# Nanobody design against a MarR family regulator

The target is a MarR family transcriptional regulator from Nocardia panacis: MDPRALEILVKMGGLRGARTVEDIATFTRYGLDVTAAALDQLERRGSVERVAAWLPTAATHDRLVKRPDSFSHRQRIAVTVLHRCGARTGDEIAWLAGESATDMHRVVTWLHRFRCLYHVTAYQPVGRSRKPPNEPTNRIEDHPPLESENTTPTWG

The starting nanobody, numbered sequentially along its chain, is: QVQLQESGGGLVMTGGSLRLSCAVSGRTLSVAAMAWFRQAPGKEREFVSGMSWDDGRSYSADSVKDRFTISRDKTKNTVYLQMNSLKPEDTAVYYCAARYWSGIFGLIHENSYNYWGQGTQVTVSS

Predicted starting complex, target first:
Amino acid sequence: MDPRALEILVKMGGLRGARTVEDIATFTRYGLDVTAAALDQLERRGSVERVAAWLPTAATHDRLVKRPDSFSHRQRIAVTVLHRCGARTGDEIAWLAGESATDMHRVVTWLHRFRCLYHVTAYQPVGRSRKPPNEPTNRIEDHPPLESENTTPTWG
Amino acid sequence: QVQLQESGGGLVMTGGSLRLSCAVSGRTLSVAAMAWFRQAPGKEREFVSGMSWDDGRSYSADSVKDRFTISRDKTKNTVYLQMNSLKPEDTAVYYCAARYWSGIFGLIHENSYNYWGQGTQVTVSS
């Protein structure tokens, strides 16, 4: 394995949740190409997984700044988290905001349907997905014999 | 209202250099990130190079990373793209894009920019 890929994986373990290539490149101080190649290698080895994350469109950023009350309560929460924190999954938005993951998933899907948000690819370590404390899951508790990769992403 | 004005395009021979400029004017809001995109005839617009003011970091597309350098002059509210070792494949309309919200988030994605220039033609001849 490329030593740079291993370093990236270790540093991602210190990040909470999924991040885009450009976020990881910024945090690790590698270039975009090195980071993208490392993430491809890590994904092929099963060490990271690809997930869909959200970002607001430029118009949505403008709307949040100029007319924040034009959003419904949960819409405003979602776009505020994304504006402040960058790309996040619906589960992460719900966790950060103390909202139901099911409700937040509906909100971000609606915002995407009306072109207020767009999808970007993000990555997270396998078995390190951040679960909201009050989210039910069907996955088994992780008991690592060697690598702690016993996780299945859960979306609502 | 923020206005972007590109300059510095033109005709140049293969192996030559150009420096593009993009001046930001209008409102007093601080620009927080700027990027260059380009569109060749018949192709989709693609990211070339971008930078975030707050991070001080810049990123460039693979095809240009050792030849093009993005830089800024905060006192002039101007971003530059130094293009060296130009190839015919670099022929395109080059667009400057800007946003006033900070960070690296979506720097490579055209959907994260509010303000766009009209474009400047760069033609690299054999």

All structures and binding effects here are computed, not observed in experiments.

## The flanks of CDR3

Q: Before I put Ser112Met on the order sheet, tell me: does it hurt binding to the target?

A: Yes, predicted binding suffers relative to the start, so serine stays. Ser112, in CDR3, only grazes the target's Ala58 and Tyr118. With methionine the complex cannot be modelled reliably, so contacts offer no explanation.

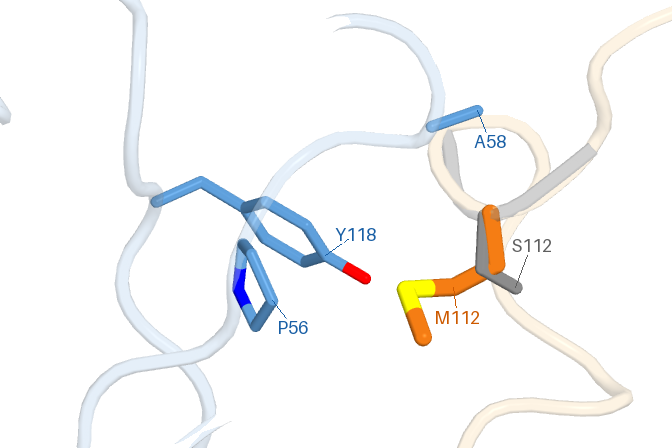
Ser112Met near target Pro56, Ala58 and Tyr118, with the old side chain gray, the new one orange and the target's residues blue. Dashes in these pictures mark polar contacts in a single prediction; the discussion ignores those that don't recur across predictions.

Q: Can you tell me whether binding gets worse or better with Tyr100Arg?

A: Better, by prediction, and this becomes the best design so far. The CDR3 tyrosine rests against the target's Asp62 and hydrogen-bonds to it. Arginine gives that up and lies near the target's Lys66, another positive charge. The nanobody also repositions, but the contacts do not explain the gain.

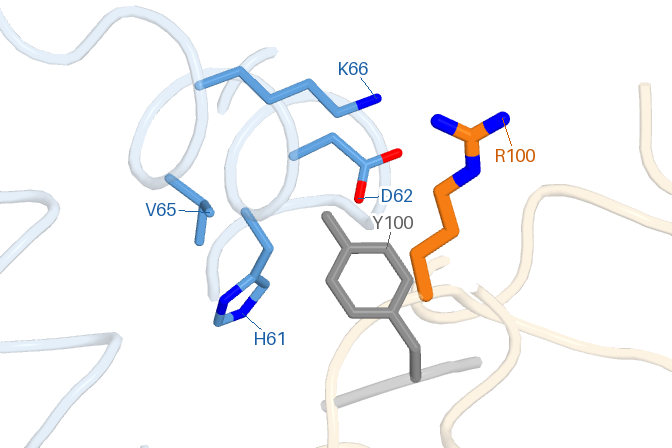
Tyr100Arg with target His61, Asp62, Val65 and Lys66.

## CDR3 and the target surface around Glu22

Q: Is binding impaired by Ile104Thr?

A: Not at all; predicted binding is greatly enhanced, and the change is kept. Isoleucine leans on the target's Thr26, while the smaller threonine has no consistent partner in this model. Elsewhere, binder Tyr59 meets target Glu22, binder Trp101 meets target Ala58, and binder Asp62 bonds to the backbone of target Asp33, although His109 loses its hydrogen bond to target Glu22. Less bulk may let the surrounding residues seat better.

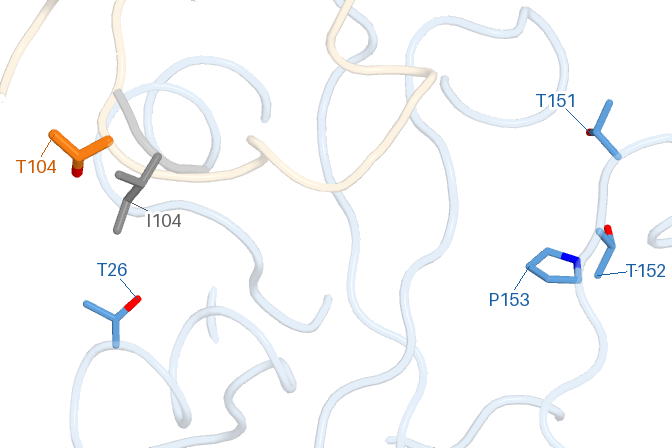
Ile104Thr with target Thr26, Thr151, Thr152 and Pro153.

Q: Is Phe105Ser harmful or helpful?

A: Neither, the prediction suggests, so phenylalanine stays for now. Its ring lies against the target's Leu55, His61, His83 and Gly86. Serine leaves the histidines but hydrogen-bonds to target Asp23 and the Ala87 backbone. The nanobody shifts, and its Tyr59 and Asp62 lose bonds to the target's backbone. The new polar contacts seem to offset the losses.

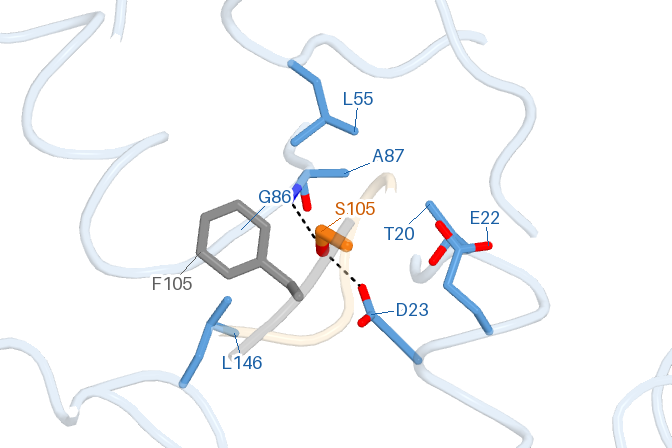
Phe105Ser with target Asp23, Leu55, Gly86 and Ala87.

Q: What would you expect Phe105Leu to do to the strength of binding, if anything?

A: Probably weaken it severely, so it is dropped. Leucine still touches the target's Leu55 and Gly86 but misses His61 and His83, and the backbone of binder Leu107 loses its bond to target Glu22. Leucine apparently offers neither the ring's reach nor serine's compensating hydrogen bonds.

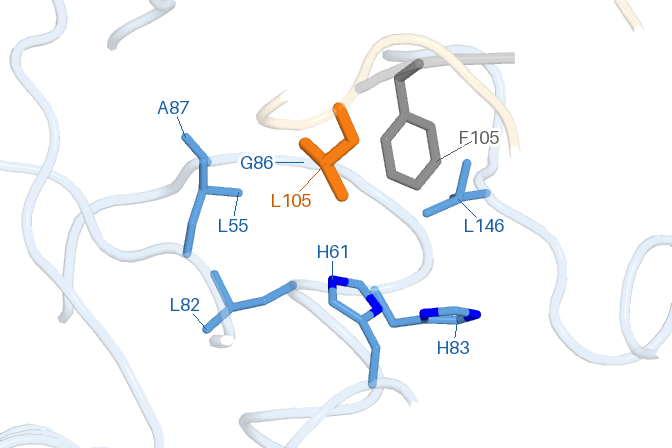
Phe105Leu with target Leu55, His61, His83 and Gly86.

Q: Before I order His109Arg, does it hurt binding?

A: Yes, predicted binding suffers badly, and histidine stays. Both side chains lie against the target's Tyr118 and Val120, and arginine adds a salt bridge to target Glu22. However, the nanobody moves, pulling its Tyr59 away from target Glu22 and its Trp101 from target Ala58. The longer side chain may cost more in fit than the charge pair returns.

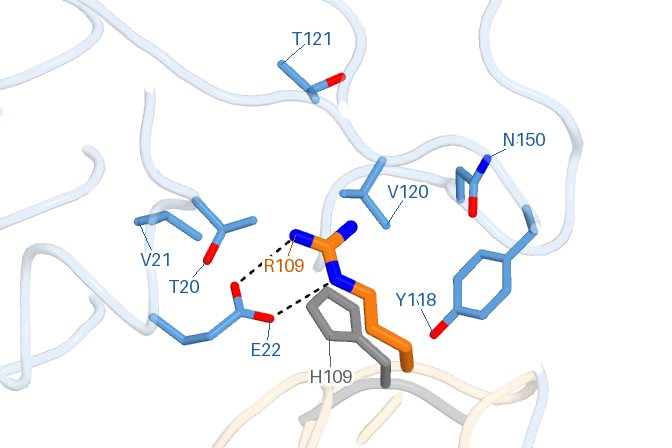
His109Arg with target Glu22, Tyr118 and Val120.

Q: Does binding get worse or better with Trp101Asp?

A: Much worse, most likely, so tryptophan is retained. Its broad ring covers the target's Ala58 and His61 on a helix. Aspartate touches target Val65 instead and brings a negative charge near target Asp62. Lost packing and repulsion plausibly both contribute.

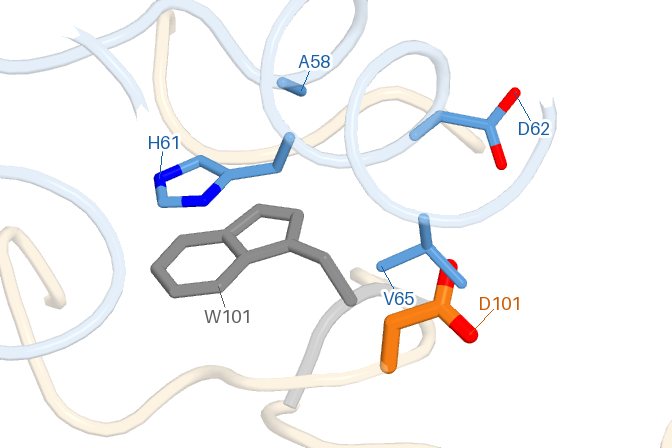
Trp101Asp with target Ala58, His61, Asp62 and Val65.

Q: Is binding impaired by Leu107Val?

A: No, it is predicted to be preserved, though without a gain leucine stays. Either residue hydrogen-bonds to the target's Glu22 through its backbone, which probably explains why shortening the side chain matters little.

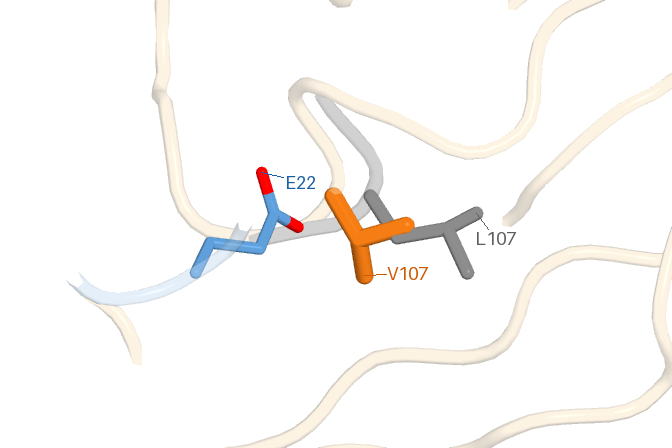
Leu107Val with target Glu22.

Q: Is Ile108Thr harmful or helpful?

A: Very harmful, according to the prediction, and it is discarded. Isoleucine presses against the target's Glu22. Threonine keeps that contact and adds a hydrogen bond, but the nanobody shifts, separating its Trp101 from target Ala58 and its Phe105 from target Leu55. Nonpolar bulk here may help hold the loop in position.

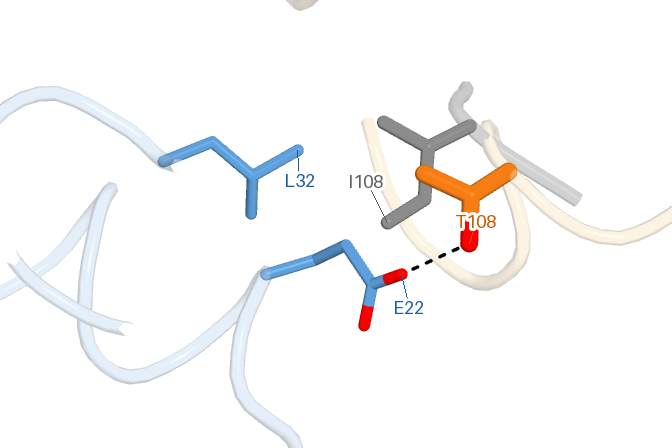
Ile108Thr with target Glu22 and Leu32.

Q: What, if anything, would you expect Ile108Leu to do to binding?

A: Probably weaken it, so isoleucine stays. Leucine touches the target's Leu32 as well as Glu22, yet binder Tyr59 loses target Glu22 and binder Phe105 loses target Leu55. Since leucine and isoleucine are equal in size and similarly nonpolar, shape seems to matter too.

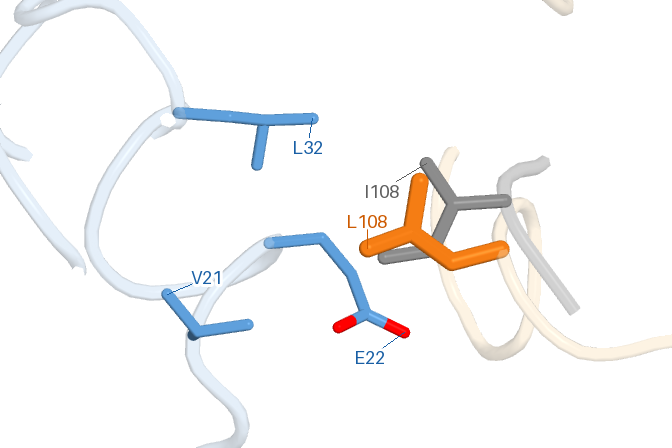
Ile108Leu with target Val21, Glu22 and Leu32.

## Positions across the CDR loops

Q: Before I put Ala33Tyr with Phe105Ser on the order sheet, does the pair hurt binding?

A: No, it is predicted to help, and it becomes the best design so far. Position 33, in CDR1, has no lasting target contact as either residue. Ser105 again bonds to the target's Asp23 and Ala87 backbone. The nanobody resettles: its Trp101 reaches target Gly86 and bonds to the His83 backbone, while its Arg57 bonds to the backbone of target Ala25. Phe105Ser alone is neutral, so Tyr33 appears to contribute indirectly, but whether it needs the serine is untested.

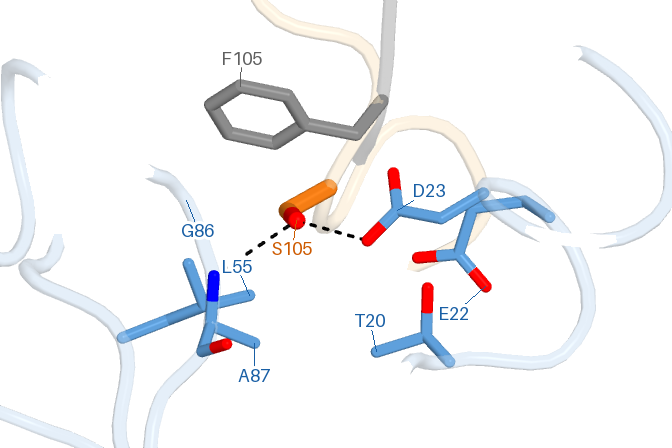
Phe105Ser with target Asp23, Leu55, Gly86 and Ala87, the old binder superimposed on the new pose.

Q: Does binding get worse or better with Asn111His?

A: Most likely neither, and asparagine stays. Both residues lie against the target's Tyr118 and form a backbone-to-backbone hydrogen bond with its Ala58, a link that needs no particular side chain. The nanobody moves and its Trp101 loses target His83 and Gly86, at no evident cost.

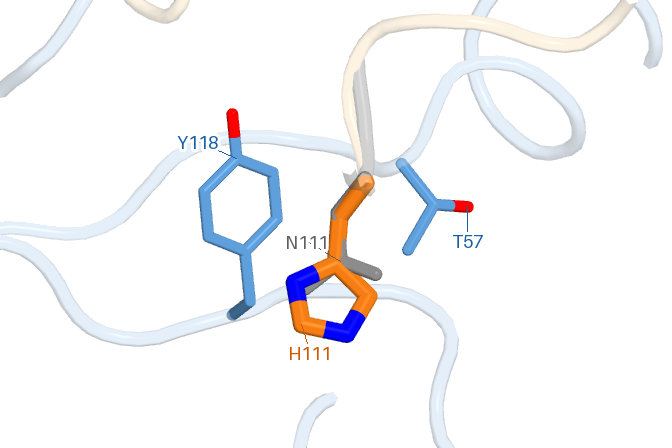
Asn111His with target Thr57 and Tyr118.

Q: Is binding impaired by Asp54Gly?

A: No, predicted binding is preserved, and the change is not adopted. This CDR2 position makes no persistent contact with the target as aspartate or glycine, which fits the lack of effect.

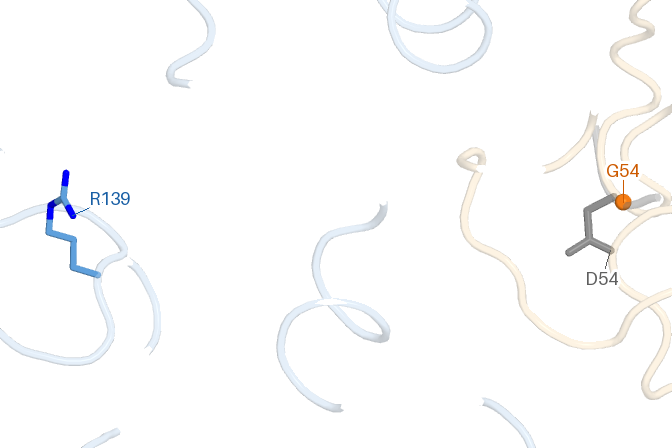
Asp54Gly with target Arg139.

## CDR3 facing target Ala58 and Thr26

Q: Is Tyr113Val harmful or helpful?

A: Very harmful, by prediction, so tyrosine stays. It only brushes the target's Ala58, yet with valine no reliable binding arrangement emerges. That light contact cannot explain the loss; the ring may support the shape of CDR3.

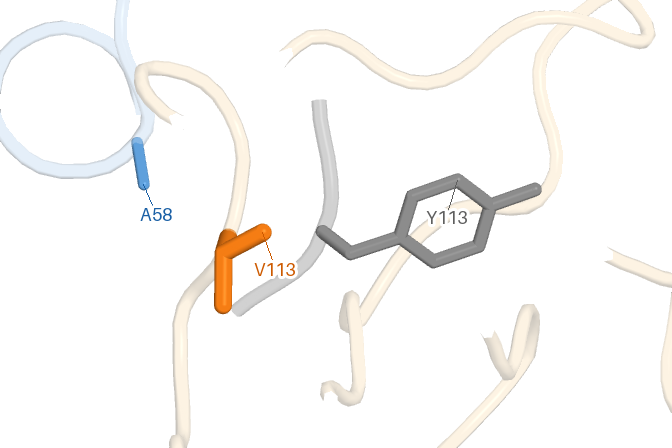
Tyr113Val with target Ala58.

Q: What would you expect Thr104Val to do to binding?

A: Probably nothing, and threonine is retained. In the best design so far, Thr104 rests on the target's Thr26. Valine touches target Glu22 and Asp23 instead, while binder Leu107 loses its packing against Glu22. The two residues are similar in size, suggesting that compactness matters more than the hydroxyl.

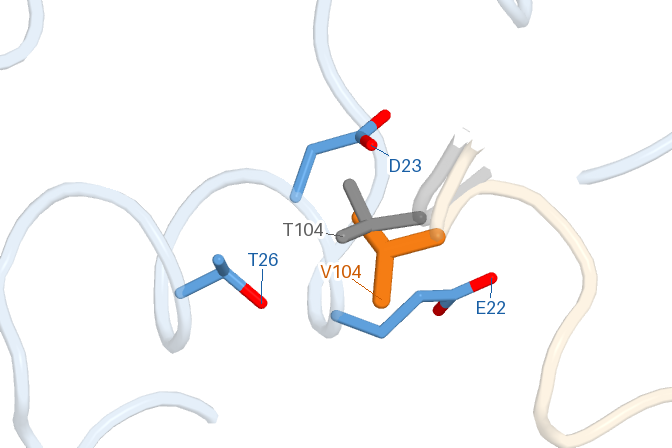
Thr104Val with target Glu22, Asp23 and Thr26.

Q: Before I order Thr104Arg with Ser112Leu, does the pair hurt binding?

A: Yes, predicted binding suffers greatly, and neither is kept. Arg104 leaves the target's Thr26 for its Trp155, while Leu112 presses against target Thr57 and Tyr118. The nanobody shifts, breaking hydrogen bonds from its Arg57 to target Ala25, its Tyr59 to target Thr26, and its Ser105 backbone to target Asp23. Both changes add bulk, and their effects cannot be separated.

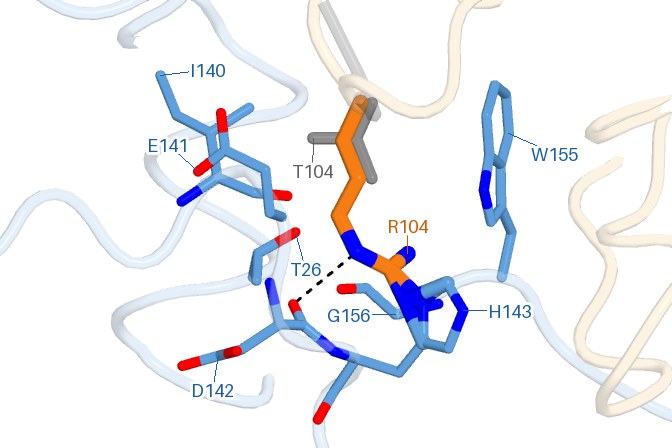
Thr104Arg with target Thr26 and Trp155, the old binder superimposed on the new pose.

Q: Does binding get worse or better with Trp101Thr plus Ser112Trp?

A: Worse, most likely, so both are dropped. Thr101 keeps the target's His61 but loses His83 and Gly86. Trp112, like serine, only skims target Ala58 and Tyr118. Other changes at each position are also predicted to weaken binding, so either could be responsible.

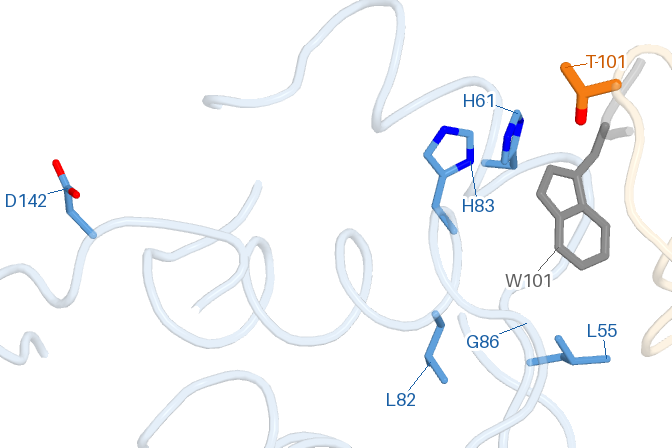
Trp101Thr with target His61, His83 and Gly86.

## The whole interface

The best design overall carries Ala33Tyr, Tyr100Arg, Ile104Thr and Phe105Ser, and is predicted to bind far better than the start, with a confidently modelled interface.

Its sequence is: QVQLQESGGGLVMTGGSLRLSCAVSGRTLSVAYMAWFRQAPGKEREFVSGMSWDDGRSYSADSVKDRFTISRDKTKNTVYLQMNSLKPEDTAVYYCAARRWSGTSGLIHENSYNYWGQGTQVTVSS

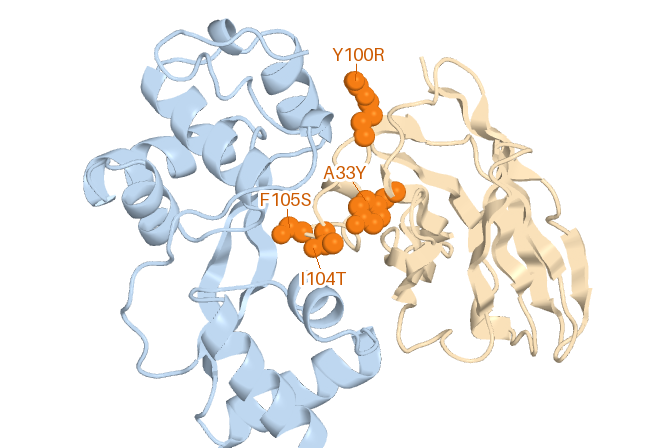
The final complex, with the target pale blue, the binder pale orange and the side chains that differ from the start as orange spheres.

The predictions favor an interface carried mainly by CDR3. Binder position 101 suits tryptophan, spanning the target's His61, His83 and Gly86. Position 104 suits compact threonine or valine. At 105, serine bonded to target Asp23 does as well as phenylalanine, and better when accompanied by Tyr33. Ile108 against target Glu22 and His109 against target Tyr118 and Val120 outperform the replacements tried. Arg100 and Tyr113 are also favored, for reasons their contacts leave unclear.

Binder positions 107 and 111 tolerate the substitutions tried, probably because they can bond through the backbone. Outside CDR3, binder Arg57 and Tyr59 engage the target's Ala25, Thr26 and Leu32, and framework Lys65 forms a salt bridge with target Asp33, though none of these binder residues is varied.

The predictions argue against aspartate at binder position 101, leucine at 105 and valine at 113, and suggest keeping 104 and 112 small. They also caution against chasing an extra bond to target Glu22 from position 108 or 109 when it disturbs the fit of the rest of the nanobody.